Substitutions in a minibinder against a DnaJ C-terminal domain protein

The target is a chaperone DnaJ C-terminal domain-containing protein from Bacteroidota, and the sequence here may be just one domain of it.

Target sequence: MIIKLSTCPKRRVRATSGIADDPDFKREGNNLYANTPLDLFTAVLGGEISINAFDTKVKLKVPAGTQTGTKIKLKGKGFPVYKNENRFGDLYITYILRIPQNLTDHEKEMFFELSQLLKSA

The site is mostly helical. One part presents target F41, T42 and L45, with D39 on an adjoining strand. The other runs along the target's C-terminal helix, where M110, F111, L114 and L117 form a hydrophobic surface beside the acidic E107 and E113.

Starting binder, 88 residues: SKRERAKIDARIYALLGDILESMARREGVLEEPRVQRALRESRRRARRYRKAAEKGEATKRHRRRAKKAMMRFREVVFEAIDEAERAQ

The two are predicted to dock like this:
Amino acid sequence: MIIKLSTCPKRRVRATSGIADDPDFKREGNNLYANTPLDLFTAVLGGEISINAFDTKVKLKVPAGTQTGTKIKLKGKGFPVYKNENRFGDLYITYILRIPQNLTDHEKEMFFELSQLLKSA
Amino acid sequence: SKRERAKIDARIYALLGDILESMARREGVLEEPRVQRALRESRRRARRYRKAAEKGEATKRHRRRAKKAMMRFREVVFEAIDEAERAQ
């Protein structure tokens, strides 16, 4: 019995390198499709997030202002093609924006000021 | 104006850092040494950027460093939260 069986279709590996949640993925042929949580700070400022896919870490560069539902294609990051070791399918990522919940009154005031600054920008 | 834009950007980074700090406190991870170190660096770079922007001297380097420190703080906070959840 393999410890934890992290490659088993039971559960995803939990967050890595600052990502709060693991992505969900599905396979179609040699291609992978995954919904990836995207925190508010990364979406606003831009930056990098990391996800695990089949024990491989994939870094995603996120432009500032990225919206929820944004789709990106990572060429060659899918499954290898049967009997062709030089060919791989692709990984398709859809960002799912995560908005902070259960804000205090002070935090709500800070978000209000932020919204006003973004309008004047 | 370029100066006014820099002031707005510097304030945005400061506000985002403050929000992240408040979240870390609510989640019970703010007092961890690694989180405190990242918080101090994020604050230092945001203060430098704000002061430079007020003087009309802010550069892309100021913005880049403030962003980098804040995003590192974000990373450390979320890692700490995730580890606390797994310990339950």

The binder's helix 1 lies along that C-terminal helix and reaches target F41 and L45, while its helix 3 meets the stretch from D39 to L45. All structures and binding effects here are computed predictions, not experimental findings. Each step makes one substitution in the running best, which at first is the starting design.

1. Against the starting design, R74K is predicted to give a better binder. In helix 3, the arginine forms a salt bridge with target D39, hydrogen bonds to T42 and rests against D39 and F41. Lysine does all the same things with a smaller charged group, while binder M71 loses touch with target L45. The contacts don't explain the gain. R74K is carried forward.

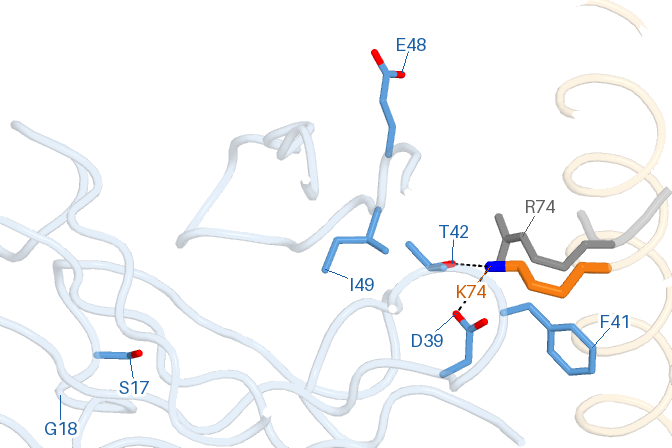
R74K near target D39, F41 and T42, with the old side chain in gray, the new one in orange and target residues in blue. In every panel, a dashed line is a polar contact in that particular model; the discussion ignores those that don't recur across predictions.

2. The binder with K74M is a far weaker predicted hit than the running best. Methionine lies against target F41 and T42, but it supplies neither the salt bridge to D39 nor the hydrogen bond to T42. Binder Y13 and M71 also lose their packing. A chain of similar length is apparently not enough without the charged tip, so K74 stays.

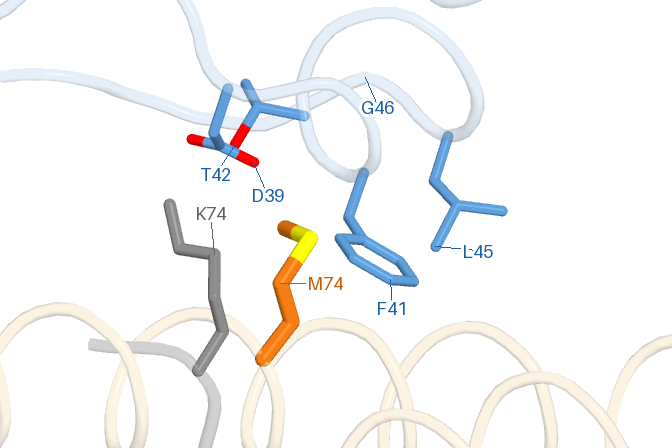
K74M with target D39, F41, T42 and L45.

3. Once R26E is introduced, the modelled interaction with the target persists essentially unaltered. This helix 1 residue gives up its salt bridge to target E107 and touches T104 instead, and binder M71 regains target L45. Since even reversing the charge makes little difference, the bridge is probably either dispensable or offset by the new contacts. The running best keeps R26.

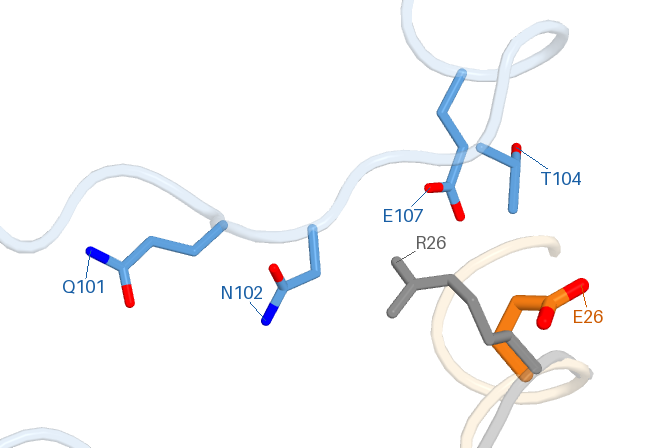
R26E beside target T104 and E107.

4. L16I, compared with the running best, produces tighter predicted binding. Leucine in the middle of helix 1 contacts target F41 and L45. Isoleucine keeps both and adds L114, so its branching may be better suited to joining the two hydrophobic parts of the site. Elsewhere, binder R5 picks up target A121 and binder K67 hydrogen bonds to the backbone of target G46, while binder M23, M70 and M71 shed some packing. L16I joins R74K in the running best.

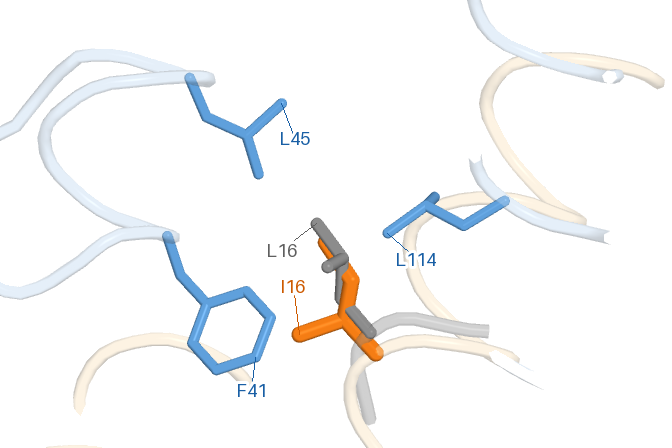
L16I among target F41, L45 and L114.

5. In silico, H62Q should not appreciably alter affinity for the target. Neither histidine nor glutamine makes a lasting target contact from this helix 3 position, which fits a neutral result. The substitution is not kept.

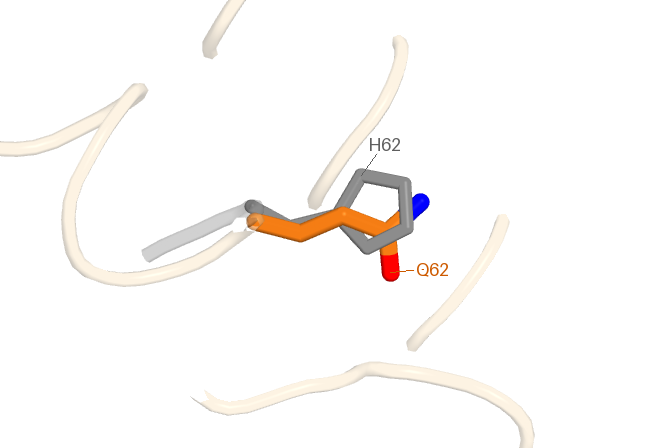
H62Q, with no target residue close enough to be drawn.

6. Against the running best, I8F is predicted to give a poorer binder. Isoleucine, early in helix 1, sits on target L117. Phenylalanine reaches S120 as well, but binder R5 loses target A121 and binder Y13 loses target L45. The larger ring may shift the helix, gaining a local contact at the expense of others. I8 stays.

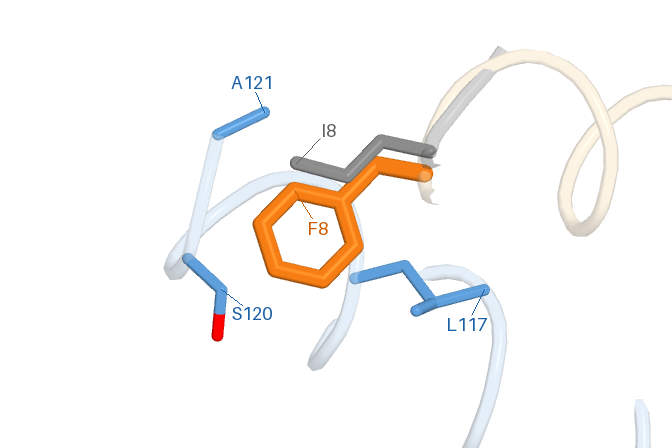
I8F next to target L117, S120 and A121.

7. With L20W, the binder is expected to be a much weaker hit than the running best. Both side chains meet target F41 from helix 1. With tryptophan, binder M23 gains target P100, but binder K74 comes off F41 and binder K67 loses its hydrogen bond to target G46. The bulky indole plausibly crowds the area around F41 and disturbs helix 3. L20 is retained.

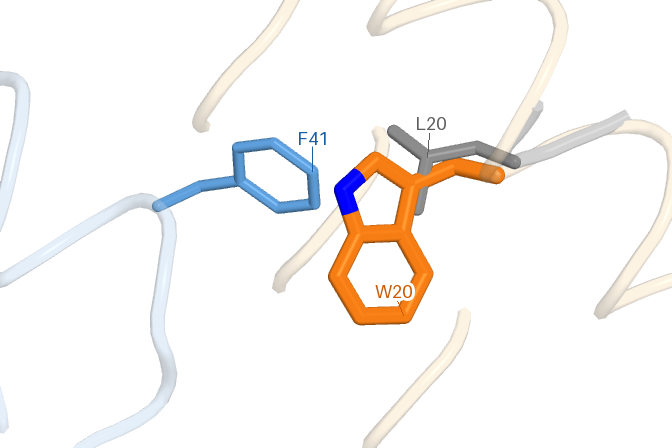
L20W against target F41.

8. Once I12D is introduced, the predicted interaction weakens sharply. Isoleucine in helix 1 covers target L114 and L117, whereas aspartate touches only L114. Binder R5 also loses target A121, although binder M70 gains target L45. The likely cost is stripping water from a carboxylate next to leucines that offer it no polar partner. I12 stays.

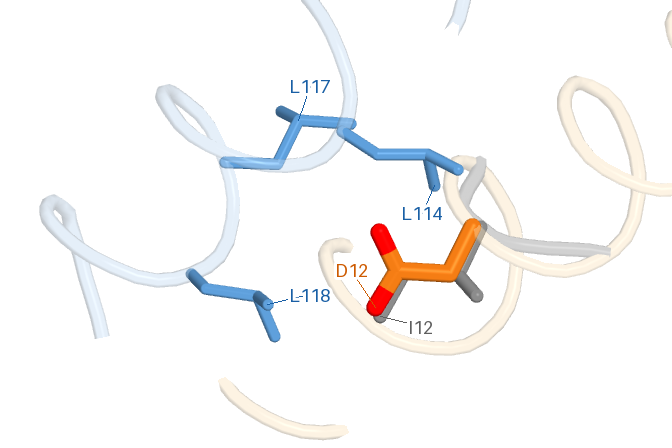
I12D with target L114, L117 and L118.

9. R86W produces computed binding about equivalent to that of the running best. The position is near the end of helix 3, and neither residue holds a stable contact with the target. A large hydrophobic group seems to add nothing when it has no surface to settle on, and it is not carried forward.

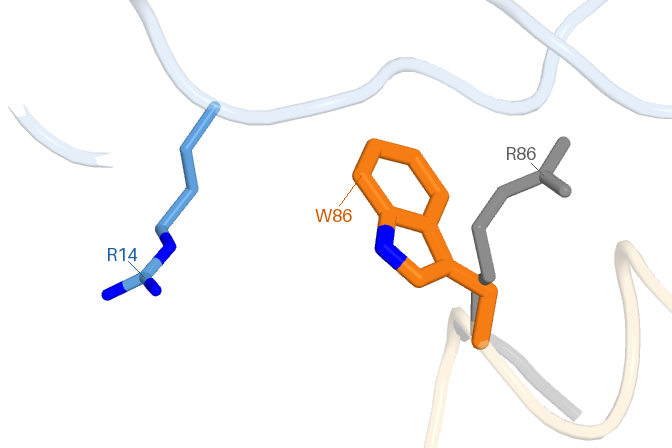
R86W with target R14.

10. In silico, K74Y should lower affinity for the target considerably. Tyrosine still lies against target D39 and F41, and it hydrogen bonds to D39 and T42, but the salt bridge is gone. Binder Y13, K67 and M71 also lose contacts. Taken with K74M, this suggests that the position needs a positive charge facing D39, which neutral hydrogen bonds cannot replace. K74 stays.

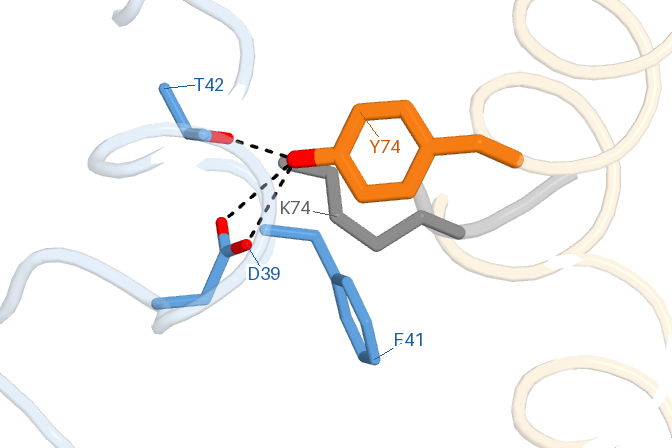
K74Y facing target D39, F41 and T42.

11. Against the running best, I19H is predicted to make a far poorer binder. Isoleucine in helix 1 nestles against target M110 and F111. Histidine keeps F111 and trades M110 for F41 and E107, while binder I16 loses target L114, binder K74 loses F41 and binder R5 loses A121. A flat, polar ring probably fits this hydrophobic spot badly and unsettles its neighbours. I19 is retained.

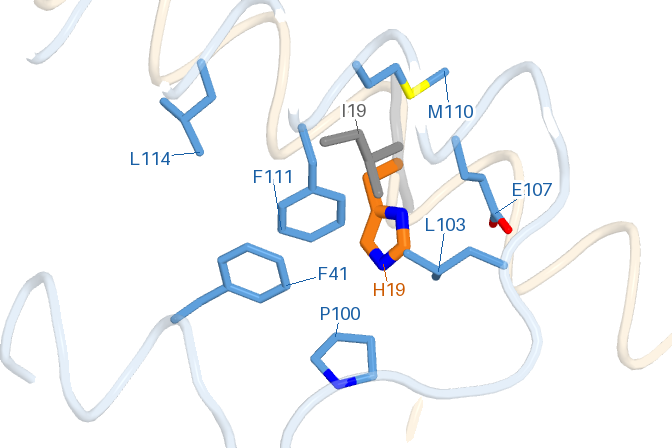
I19H among target F41, E107, M110 and F111.

12. The binder with I19V is a weaker predicted hit than the running best. Valine still contacts target M110 and F111, but it is one carbon smaller and may fill the space less well. Binder R5, Y13 and K67 lose contacts, while binder M70 gains target L45. The penalty is milder than with histidine, consistent with a preference for aliphatic side chains. I19 stays.

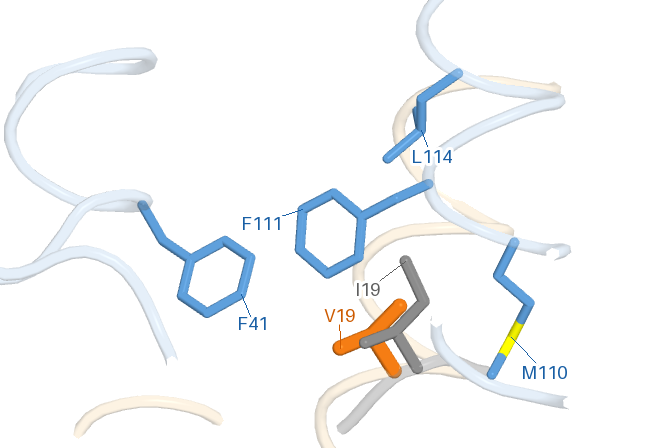
I19V with target F41, M110, F111 and L114.

13. Once L15F is introduced, the modelled interaction weakens greatly. Leucine in helix 1 lies across target M110, E113 and L114, and phenylalanine exchanges E113 for F111. Binder R11 loses its salt bridge to target E113, and binder I12 and R5 lose target L114 and A121, respectively. Although binder I8 and I19 gain contacts, the ring appears to seat the helix less favorably. L15 is kept.

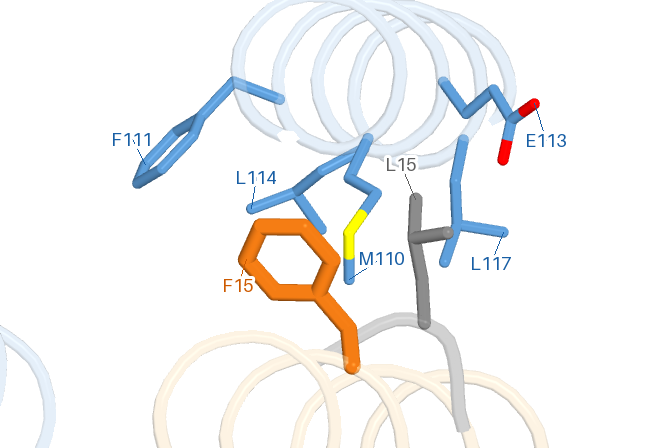
L15F beside target M110, F111, E113 and L114.

14. L15Y, compared with the running best, produces looser predicted binding. Tyrosine keeps all of leucine's partners and adds target L117, yet the salt bridge between binder R11 and target E113 breaks again. Both aromatics share that loss, so their bulk may interfere with the pair. Tyrosine preserves more of the original packing, which could be why it costs less. L15 stays.

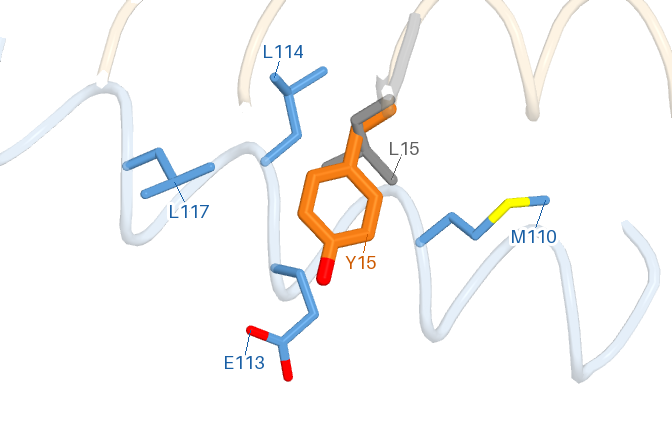
L15Y with target M110, E113, L114 and L117.

15. In silico, Y13R should lower affinity for the target. Tyrosine in helix 1 leans on target L45, which arginine only grazes. Contacts also shift elsewhere, with gains for binder I12, I19 and M23 and losses for binder R5, I8 and K67. An aromatic face is probably a better cover for L45 than a flexible, charged chain. Y13 is retained.

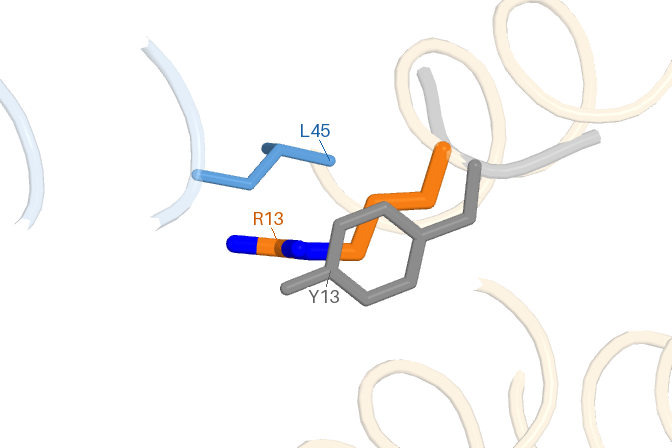
Y13R next to target L45.

16. Against the running best, I19S is predicted to leave a much poorer binder. Serine touches target M110 but no longer reaches F111. Binder R5, Y13 and K67 lose the same contacts as with valine, and new packing by binder M23 and M70 does not make up the difference. The substitutions here suggest that both size and hydrophobicity matter, and serine offers neither. I19 stays.

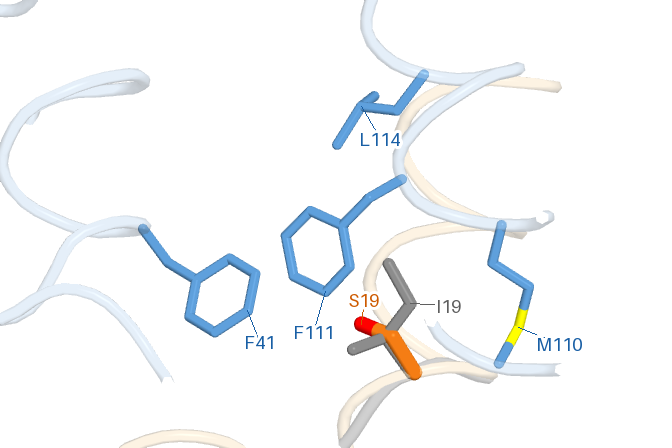
I19S near target F41, M110, F111 and L114.

17. With F78W, the binder is predicted to be a comparable hit to the running best. Phenylalanine in helix 3 contacts target D39 and F41, and tryptophan keeps D39 while swapping F41 for R98. Binder D82 also forms a salt bridge with target R98, and binder M23 reaches target P100. The new contacts bring no clear net benefit, so F78 is kept.

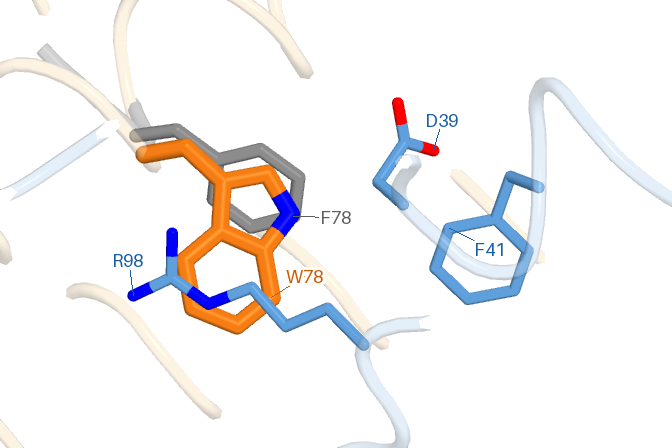
F78W with target D39, F41 and R98.

The best design overall is the one from step 4, carrying R74K and L16I. It is predicted to bind far better than the starting design, and its interface is modelled with confidence.

Final sequence: SKRERAKIDARIYALIGDILESMARREGVLEEPRVQRALRESRRRARRYRKAAEKGEATKRHRRRAKKAMMRFKEVVFEAIDEAERAQ

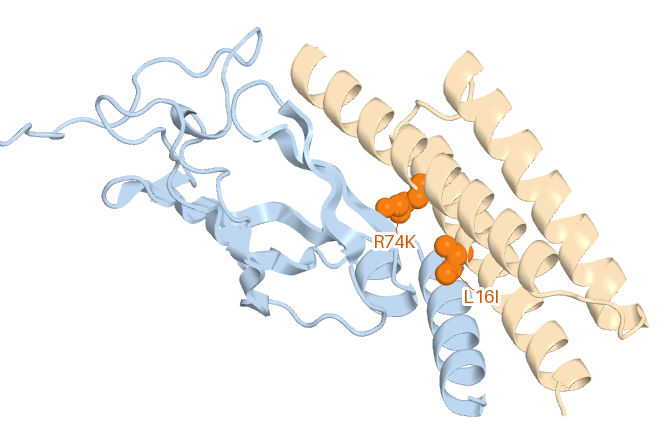
The whole final complex, with the target in pale blue, the binder in pale orange and the R74K and L16I side chains as orange spheres.

For this target, the predictions favor a binder whose helix 1 presents medium-sized aliphatic side chains. Binder I8 and I12 cover target L117, binder I12, L15 and I16 gather around target L114, binder I19 fits against target M110 and F111, and binder I16 and L20 meet target F41. Shape appears to matter as well as hydrophobicity, since isoleucine does better than leucine at 16 and better than valine at 19. At binder position 13, tyrosine is preferred to arginine over target L45.

On helix 3, the predictions favor a positive charge at binder position 74, facing target D39 and T42, with lysine ahead of arginine. Binder positions 26, 62, 78 and 86 each tolerate the one substitution tried, without gaining from it. The changes to avoid, by these predictions, are aromatic bulk at binder positions 8, 15 and 20, an acidic residue at 12, a smaller or polar residue at 19, and a neutral residue at 74.